# An antibody Fv against dynein light chain

Target, dynein light chain: MCDRKAVIKNANMSEEMQQDWVECASQALEKYSIEKENAAHIKKEFDNKYKPTWHCIVGRNFGSSVTHETKHFNYFYLGQVAILLFKSG

Starting Fv: VH: QVQLQQSGAELVKPGASVKLSCTPSGFTLTDLFMQWVKQRPEQGLEWIGRIIPEFNTIKYDPKFQGKATITADTSSNTAYLQLSSLTSEDTAVYYCASRPIFYDENDLDYYWGQGTTVTVSS VL: DIEMTQSPSSLGVSVGEKVTMSCKSSQNLFDSIKGKNALAWYQQKPGQSPKLLIYWASNRASGVPDRFTGTGSGTDFTLTISSVKAEDLAVYYCQQNYSSTWTFGAGTKLELK

A model of the two together, with the target as the first chain:
Amino acid sequence: MCDRKAVIKNANMSEEMQQDWVECASQALEKYSIEKENAAHIKKEFDNKYKPTWHCIVGRNFGSSVTHETKHFNYFYLGQVAILLFKSG
Amino acid sequence: QVQLQQSGAELVKPGASVKLSCTPSGFTLTDLFMQWVKQRPEQGLEWIGRIIPEFNTIKYDPKFQGKATITADTSSNTAYLQLSSLTSEDTAVYYCASRPIFYDENDLDYYWGQGTTVTVSS
Amino acid sequence: DIEMTQSPSSLGVSVGEKVTMSCKSSQNLFDSIKGKNALAWYQQKPGQSPKLLIYWASNRASGVPDRFTGTGSGTDFTLTISSVKAEDLAVYYCQQNYSSTWTFGAGTKLELK
């Protein structure tokens, strides 16, 4: 299959945080149809549970260059949409 | 535009199980999320649960824990609702409903299947 | 769990009449990320699947006539039909999506006299 359907995981993150990410992303997708609002939900939940400051980007066809704290980075594809989550600061 | 085709009517005996299907056309199941809703004759709508097939994350209304099993098969592009230990209380129309995970908010709609009637009779 | 209470359970109306129906939630439905209330209204005509009318409390779904208006906030919501048409015979359900689950009200049945 040549189509882009796989979730691409590039995680430097604990298993517990990865599970929280999946749950937060599921909740966001359930409620919001706008990528910015999905990002806001995930960031807010992670700031609350794992302390500030997290940053989340949800979108298509973006490049990124970020500096993040060790063990506090996750980058996934959901279909053609990427979700970048990391802590910096 | 999502179109949802549900499986045909079921006439079943108490104690049996039934597996209902919902197949989107024009869309890949992993681009959607799917809701299941029950409606007993001349009664209101009851949310059963939902699945996000790409994540395989499933959530149920507590009333349906143990009664309903929601699954998705991405290879056949079909979502399923299985109902176990059927009783007369399970006689209802069962709807699937869906929208794309990402879409233009100014053009929001939910797409509903035609419903599958399940009749439980001794 | 969030409970949704609709009133009245049924209404008899004449064509051209203005009608209102109430939906109350057991919890505040205001979503701070969206800046709106997570409340939807559905219409179900006899023998048909439900159809979305209103989302985020006051936004009309695609193709919904402007005689349908959603108002309210917090825990109290109203659906108004400004001038009822014969084709509006249906049951109307409110639904919350605040908690990432769905809860429907019991419905308000609109009957034409």
């Amino acid at each position: 299959m040549c189509d882009r359907k796989a979730v691409i995981k590039n995680a430097n993150m604990s298993e517990e945080m990865q599970q929280d990410w999946v749950e937060c992303a599921s909740q966001a997708l359930e409620k919001y149809s706008i990528e910015k609002e999905n990002a806001a939900h995930i960031k807010k939940e992670f700031d609350n549970k794992y302390k500030p400051t997290w940053h989340c980007i949800v979108g298509r066809n973006f490049g990124s260059s970020v500096t993040h704290e060790t063990k506090h980075f996750n980058y996934f594809y959901l279909g053609q949409v990427a979700i970048l989550l990391f802590k910096s600061g | 535009q999502v179109q949802l085709q549900q499986s045909g009517a079921e006439l079943v005996k108490p104690g049996a199980s039934v597996k209902l299907s919902c197949t989107p056309s024009g869309f890949t199941l992993t681009d959607l999320f799917m809701q299941w809703v029950k409606q007993r004759p001349e009664q209101g709508l009851e949310w059963i649960g939902r699945i996000i097939p790409e994540f395989n994350t499933i959530k149920y209304d507590p009333k349906f824990q143990g009664k309903a099993t929601i699954t998705a098969d991405t290879s056949s592009n079909t979502a399923y609702l299985q109902l176990s230990s059927l009783t007369s209380e399970d006689t209802a129309v069962y709807y699937c409903a869906s929208r794309p995970i990402f879409y233009d908010e100014n053009d929001l709609d939910y797409y509903w299947g035609q419903g599958t009637t399940v009749t439980v009779s001794s | 769990d969030i409970e949704m209470t609709q009133s009245p359970s049924s209404l008899g109306v004449s064509v051209g009449e203005k009608v209102t129906m109430s939906c109350k939630s057991s919890q505040n439905l205001f979503d701070s990320i969206k800046g709106k209330n997570a409340l939807a209204w559905y219409q179900q005509k006899p023998g048909q699947s439900p159809k979305l009318l209103i989302y985020w409390a006051s936004n009309r779904a695609s193709g919904v006539p402007d005689r349908f208006t959603g108002t309210g906030s917090g825990t109290d919501f109203t659906l108004t039909i400004s001038s009822v048409k014969a084709e509006d015979l249906a049951v109307y359900y409110c639904q919350q999506n605040y908690s990432s689950t769905w809860t429907f009200g019991a419905g308000t049945k609109l009957e034409l006299k």

The site centers on a target helix bearing Ser26, Leu29, Glu30 and Lys31, flanked by strand residues Leu78 and Val81 and by a second helix bearing Glu37 and Lys44. Antibody residues carry H: or L: and are numbered sequentially along each chain; target residues have no prefix. All structures and binding changes are computed, not measured. Each trial modifies the baseline, the best design so far.

## Glu30 and the surrounding loops

Trial 1 puts threonine in place of L:Lys34, which forms a salt bridge with Glu37. The variant is predicted to bind worse. Threonine leaves Glu37 and rests against Tyr32, though the contacts alone do not settle why this costs.

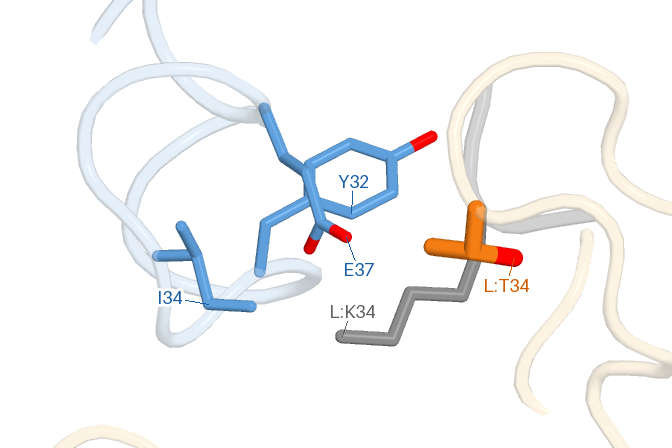
Threonine replacing L:Lys34 near Tyr32 and Glu37, with the old side chain gray, the new orange and target residues blue. Only one of the repeated predictions is pictured each time, with dashes for its possible hydrogen bonds; a bond that most other predictions lack is treated as absent in the text.

Trial 2 places tyrosine at H:Phe33, alanine at H:Arg50 and leucine at H:Arg99. The phenylalanine grazes Leu29 and Glu30, Arg50 pairs with Glu30, and Arg99 hydrogen-bonds to the backbone of both. The set is predicted to be strongly deleterious. No reliable pose emerges, plausibly because both arginine anchors are gone.

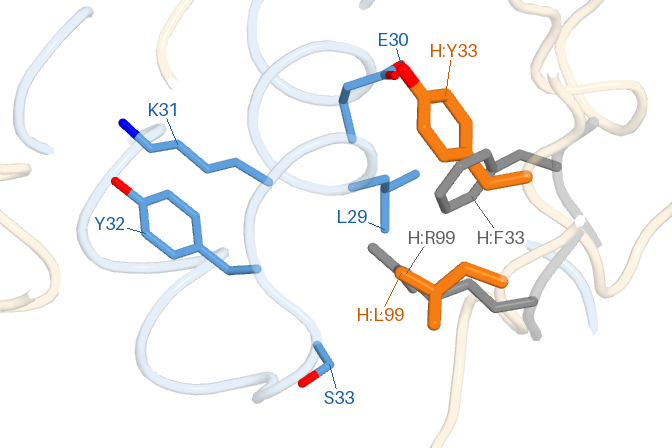
H:Leu99 and H:Tyr33 overlaid on the earlier pose near Leu29 and Glu30.

Trial 3 has valine in place of H:Ile52, which touches Ser26; asparagine for L:Ser32, which hydrogen-bonds to Lys44; and aspartate for L:Ser100, which grazes Gln27 and Glu30. The predicted effect is neutral. Valine keeps Ser26, while the Lys44 bond and H:Arg50's salt bridge disappear. Aspartate bonds to Gln27 but approaches the like-charged Glu23, so gains and losses may cancel.

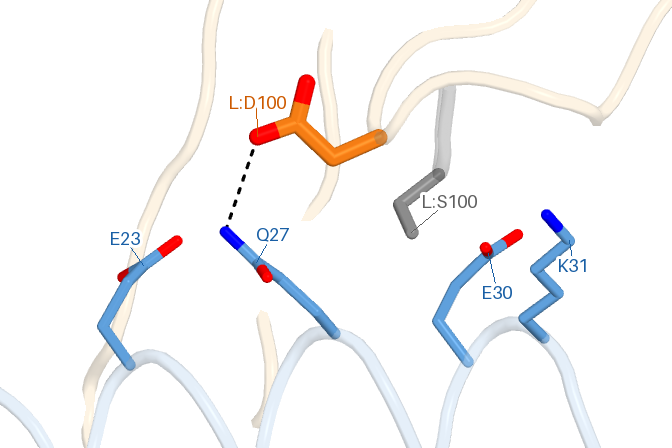
Aspartate replacing L:Ser100 near Glu23 and Gln27.

Trial 4 changes three neighbors of Glu30, with alanine for H:Arg50, glutamate for H:Arg99 and leucine for L:Ser100. The calculation strongly disfavors this and finds no dependable pose. Exchanging positive charge for negative beside a glutamate is a likely cause.

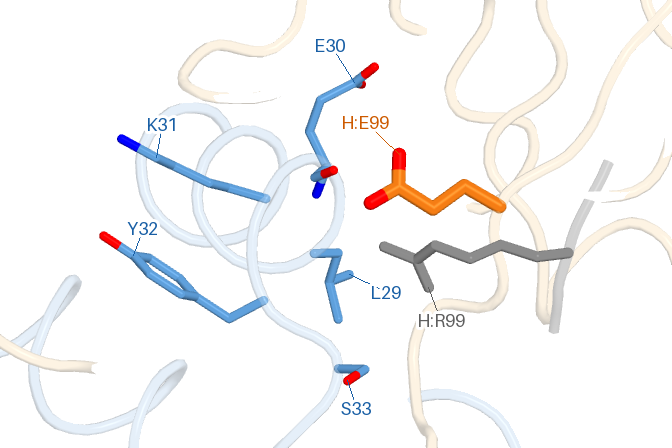
H:Glu99 overlaid on the earlier pose near Leu29 and Glu30.

Trial 5 introduces tyrosine for H:Ile52 (against Ser26), histidine for H:Tyr103 (against Ser33) and phenylalanine for L:Trp56 (against Lys31 and Tyr32). Predicted binding is essentially unchanged. Histidine keeps Ser33, the new tyrosine adds Leu29, and H:Tyr110 bonds to Glu30. These gains may offset the loss of H:Arg50's salt bridge and of the tryptophan's contacts.

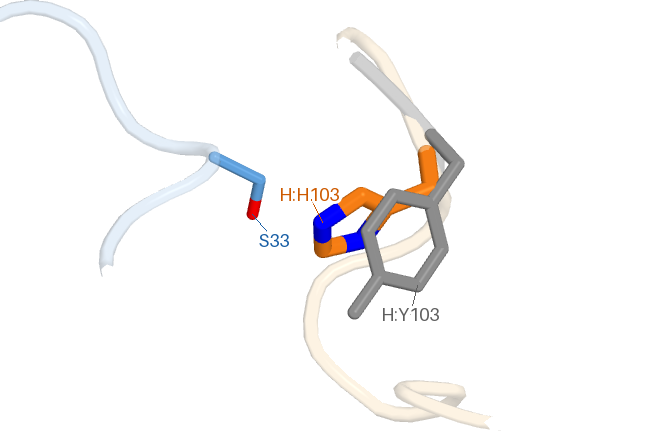
Histidine replacing H:Tyr103 beside Ser33, with the old binder overlaid on the new pose.

Trial 6 tests threonine in place of L:Ser32, the partner of Lys44. The substitution is predicted to be neutral. Threonine also carries a hydroxyl and preserves the hydrogen bond.

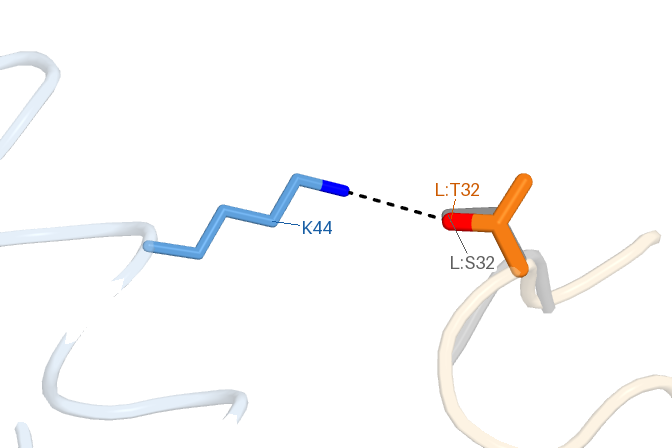
Threonine replacing L:Ser32 beside Lys44.

Trial 7 combines histidine for H:Arg50, methionine for H:Phe102 and arginine for L:Asp31. Arg50 pairs with Glu30, the phenylalanine contacts Leu29, Glu35 and Val81, and the aspartate binds Lys31 and Tyr32. The modelled interaction gets much weaker. The pose becomes uncertain, perhaps because two salt bridges are disrupted and arginine would repel Lys31.

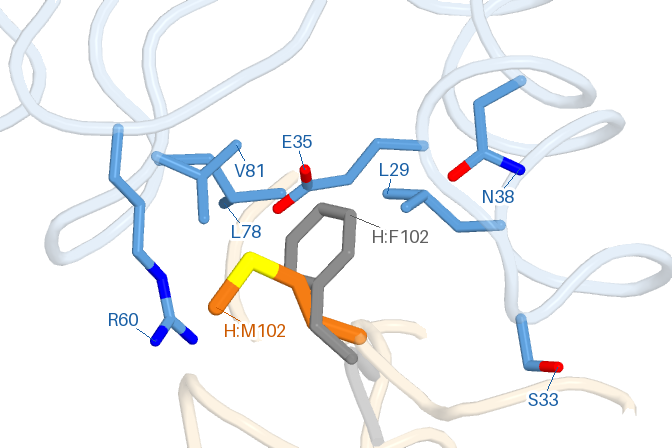
H:Met102 overlaid on the earlier pose near Leu29, Glu35 and Val81.

Trial 8 isolates asparagine in place of L:Ser32, next to Lys44. Predicted binding holds steady. Asparagine makes no lasting contact, suggesting that the Lys44 bond is dispensable.

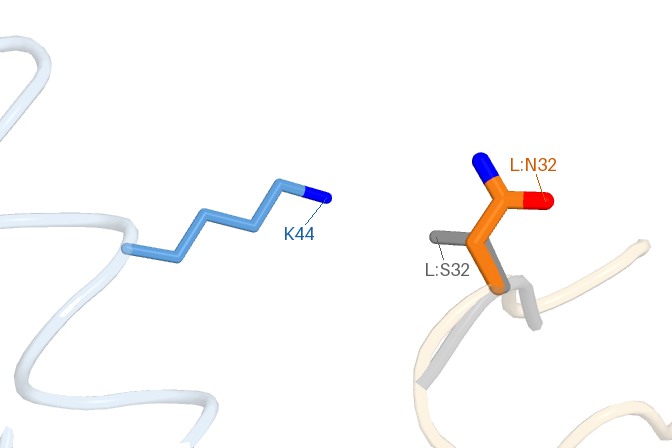
Asparagine replacing L:Ser32 near Lys44.

## Both faces of the central helix

Trial 9 puts arginine in place of L:Trp102, which only brushes Glu30. This is predicted to boost binding and becomes the baseline. Arginine lies against Glu30 and forms a salt bridge, probably serving the carboxylate better than a neutral ring can. L:Ser32 meanwhile lets go of Lys44.

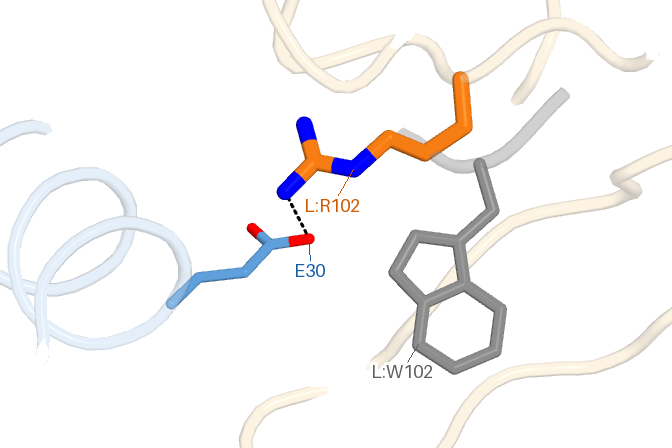
Arginine replacing L:Trp102 beside Glu30.

Trial 10 uses serine for H:Phe33 (against Glu30), asparagine for H:Thr57 (bonded to Ser26) and tryptophan for L:Tyr98 (whose backbone bonds to Lys31). The calculation rates it about level with the baseline. Serine loses Glu30, but asparagine and H:Lys59 engage Glu23, possibly compensating. The Lys31 bond survives, as a backbone interaction can.

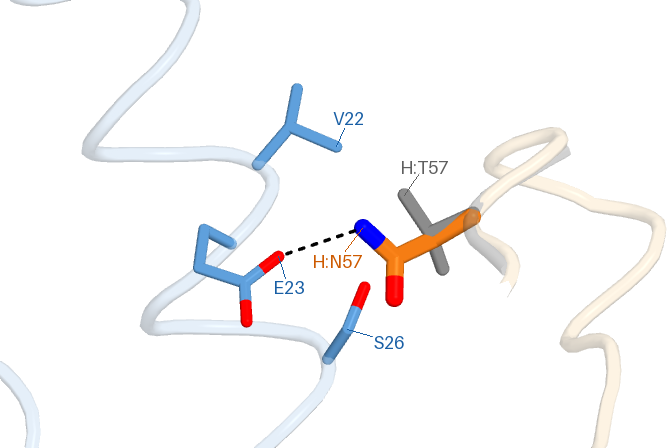
Asparagine replacing H:Thr57 near Glu23 and Ser26.

Trial 11 places leucine at H:Thr57 and tyrosines at L:Asp31 and L:Ser32. These positions bond to Ser26, bind Lys31 and Tyr32, and graze Lys44, respectively. The variant is predicted to bind far worse. No trustworthy pose is found; lost polar contacts and crowding by the rings could both contribute.

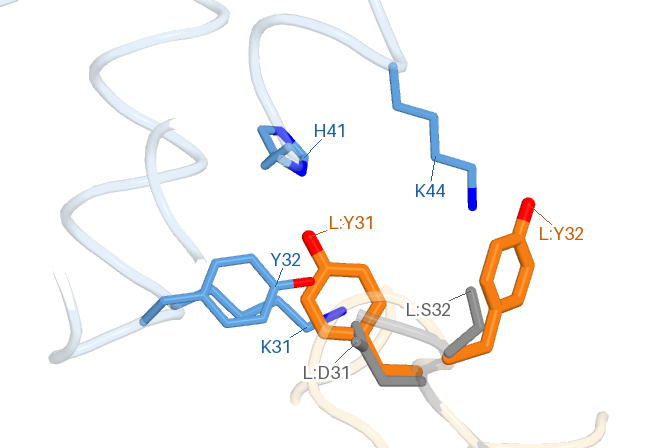
L:Tyr31 and L:Tyr32 overlaid on the earlier pose near target Lys31, Tyr32 and Lys44.

Trial 12 brings arginine for H:Phe33 (against Glu30), isoleucine for H:Phe55 and aspartate for L:Ala38 (grazing Lys31). Phe55 spans Val22, Ala25, Ser26, Leu29, Phe76 and Leu78. The set is predicted to diminish binding sharply. The pose shifts, arginine bonds to the Leu29 and Glu30 backbone, and aspartate finds no partner. Isoleucine retains only Leu29 and Leu78, so poorer hydrophobic coverage may contribute.

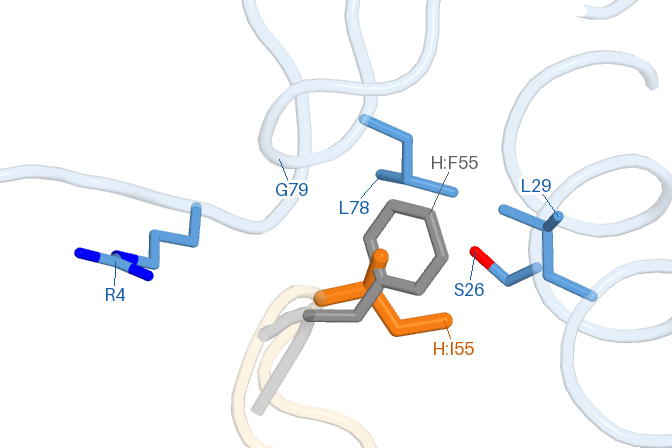
Isoleucine replacing H:Phe55 near Leu29 and Leu78, with the old binder overlaid on the new pose.

## The hydrophobic patch and the polar rim

Trial 13 has leucine in place of H:Glu54 (against Leu78), isoleucine for H:Phe102 (against Leu29, Leu78 and Val81) and threonine for H:Tyr103 (against Ser33). The combination is predicted to be beneficial and is carried forward. Leucine keeps Leu78, isoleucine keeps Leu78 and Val81, and threonine has no steady contact. New salt bridges join H:Arg50 and H:Lys59 to Glu23, and H:Asp104 to Arg60. Removing a charge from a nonpolar surface may help, although no substitution is isolated.

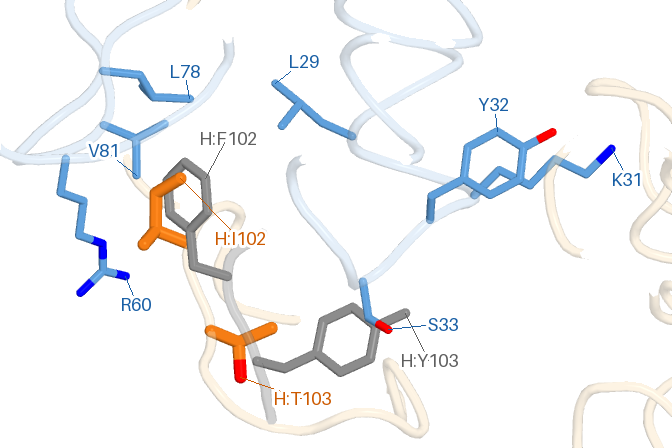
H:Ile102 and H:Thr103 near Ser33, Leu78 and Val81.

Trial 14 substitutes leucine for H:Glu105 (grazing Ser33), asparagine for H:Leu108 (against Lys31, Tyr32 and Ser33) and leucine for L:Ile33 (against Tyr32, Glu37, Ala40 and His41). The modelled interaction gets weaker. The pose moves, and L:Leu33 keeps the same partners, but neither new heavy-chain residue holds a contact. Losing Leu108's packing is a plausible cause.

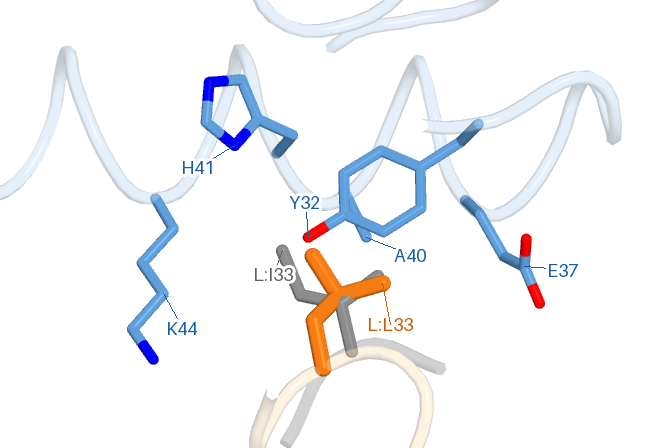
Leucine replacing L:Ile33 among Tyr32, Glu37, Ala40 and His41.

Trial 15 puts leucine in place of H:Ile101 (against Leu29), alanine for L:Lys34 (paired with Glu37) and glycine for L:Ala38 (grazing Lys31). The calculation favors this set, making it the baseline. Leucine keeps Leu29, alanine meets Tyr32, and glycine has no steady partner. In a shifted pose, H:Asp31 reaches Gln80, H:Ile52 reaches Glu30 and H:Leu54 reaches Phe76. This reseating may explain the gain, which comes without the Glu37 salt bridge lost in trial 1.

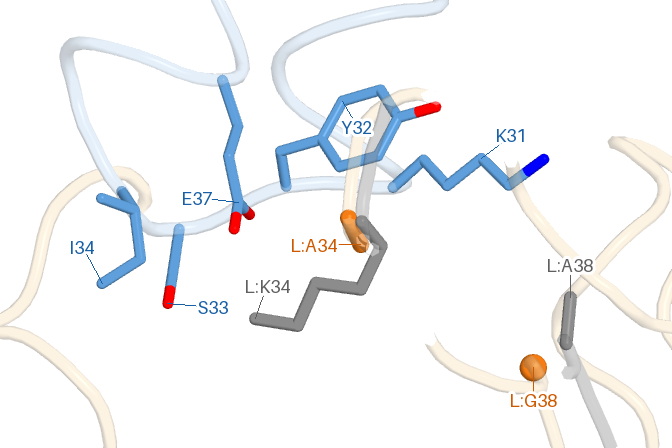
L:Ala34 and L:Gly38 near Lys31, Tyr32 and Glu37.

Trial 16 introduces glutamine for H:Arg50 (paired with Glu30), leucine for H:Lys59 (paired with Glu23) and serine for H:Asn106, which has no steady contact. Binding is predicted to be much worse. Serine's backbone bonds to Ser33, but glutamine only skims Glu30 and leucine loses Glu23. Removing two positive charges facing this acidic helix probably dominates.

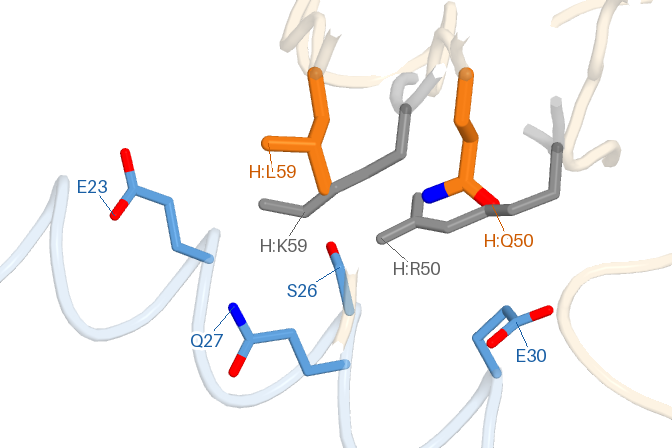
H:Gln50 and H:Leu59 near Glu23 and Glu30.

Trial 17 combines tyrosine for H:Phe33 (against Glu30), leucine for H:Phe55 (against Trp21, Val22, Ala25, Leu29 and Phe76) and lysine for L:Ala34 (against Tyr32). The predicted effect is neutral. Tyrosine keeps Glu30, and lysine restores the Glu37 salt bridge. Leucine holds Trp21, Ala25 and Phe76 and adds Ser26, apparently covering enough of the patch.

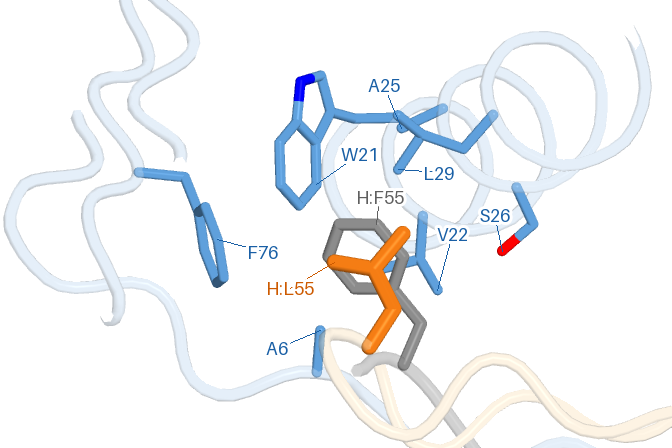
Leucine replacing H:Phe55 near Trp21, Ala25 and Phe76.

## What the target asks of a binder

The best design, from trial 15, carries the substitutions of trials 9, 13 and 15. Its modelled interface is confident, and it is predicted to bind far better than the start.

Final Fv: VH: QVQLQQSGAELVKPGASVKLSCTPSGFTLTDLFMQWVKQRPEQGLEWIGRIIPLFNTIKYDPKFQGKATITADTSSNTAYLQLSSLTSEDTAVYYCASRPLITDENDLDYYWGQGTTVTVSS VL: DIEMTQSPSSLGVSVGEKVTMSCKSSQNLFDSIAGKNGLAWYQQKPGQSPKLLIYWASNRASGVPDRFTGTGSGTDFTLTISSVKAEDLAVYYCQQNYSSTRTFGAGTKLELK

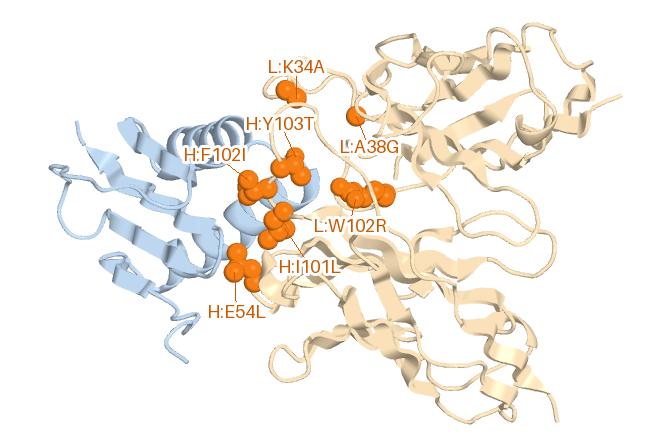
The final complex, with target pale blue, binder pale orange and substituted side chains as orange spheres.

The predictions favor positive, hydrogen-bonding side chains around Glu30. H:Arg50 pairs with its carboxylate, while H:Arg99 and L:Arg102 bond to its backbone in the final model, and H:Lys59 meets nearby Glu23. Only L:Arg102 has a predicted gain shown in isolation.

They also favor nonpolar cover over Trp21, Leu29, Phe76, Leu78 and Val81, supplied by H:Leu54, H:Phe55 (or leucine) and H:Leu101. Lys31 and Tyr32 suit an acidic L:Asp31, with hydrophobic L:Ile33 beside Tyr32. Bonds to Lys44 and Glu37 appear optional.

The calculations argue against stripping positive charge from the Glu30 and Glu23 face, or putting a basic or bulky residue at L:31. Every variant replacing H:Arg50, H:Arg99 or L:Asp31 is predicted to bind far worse, though each also carries other substitutions.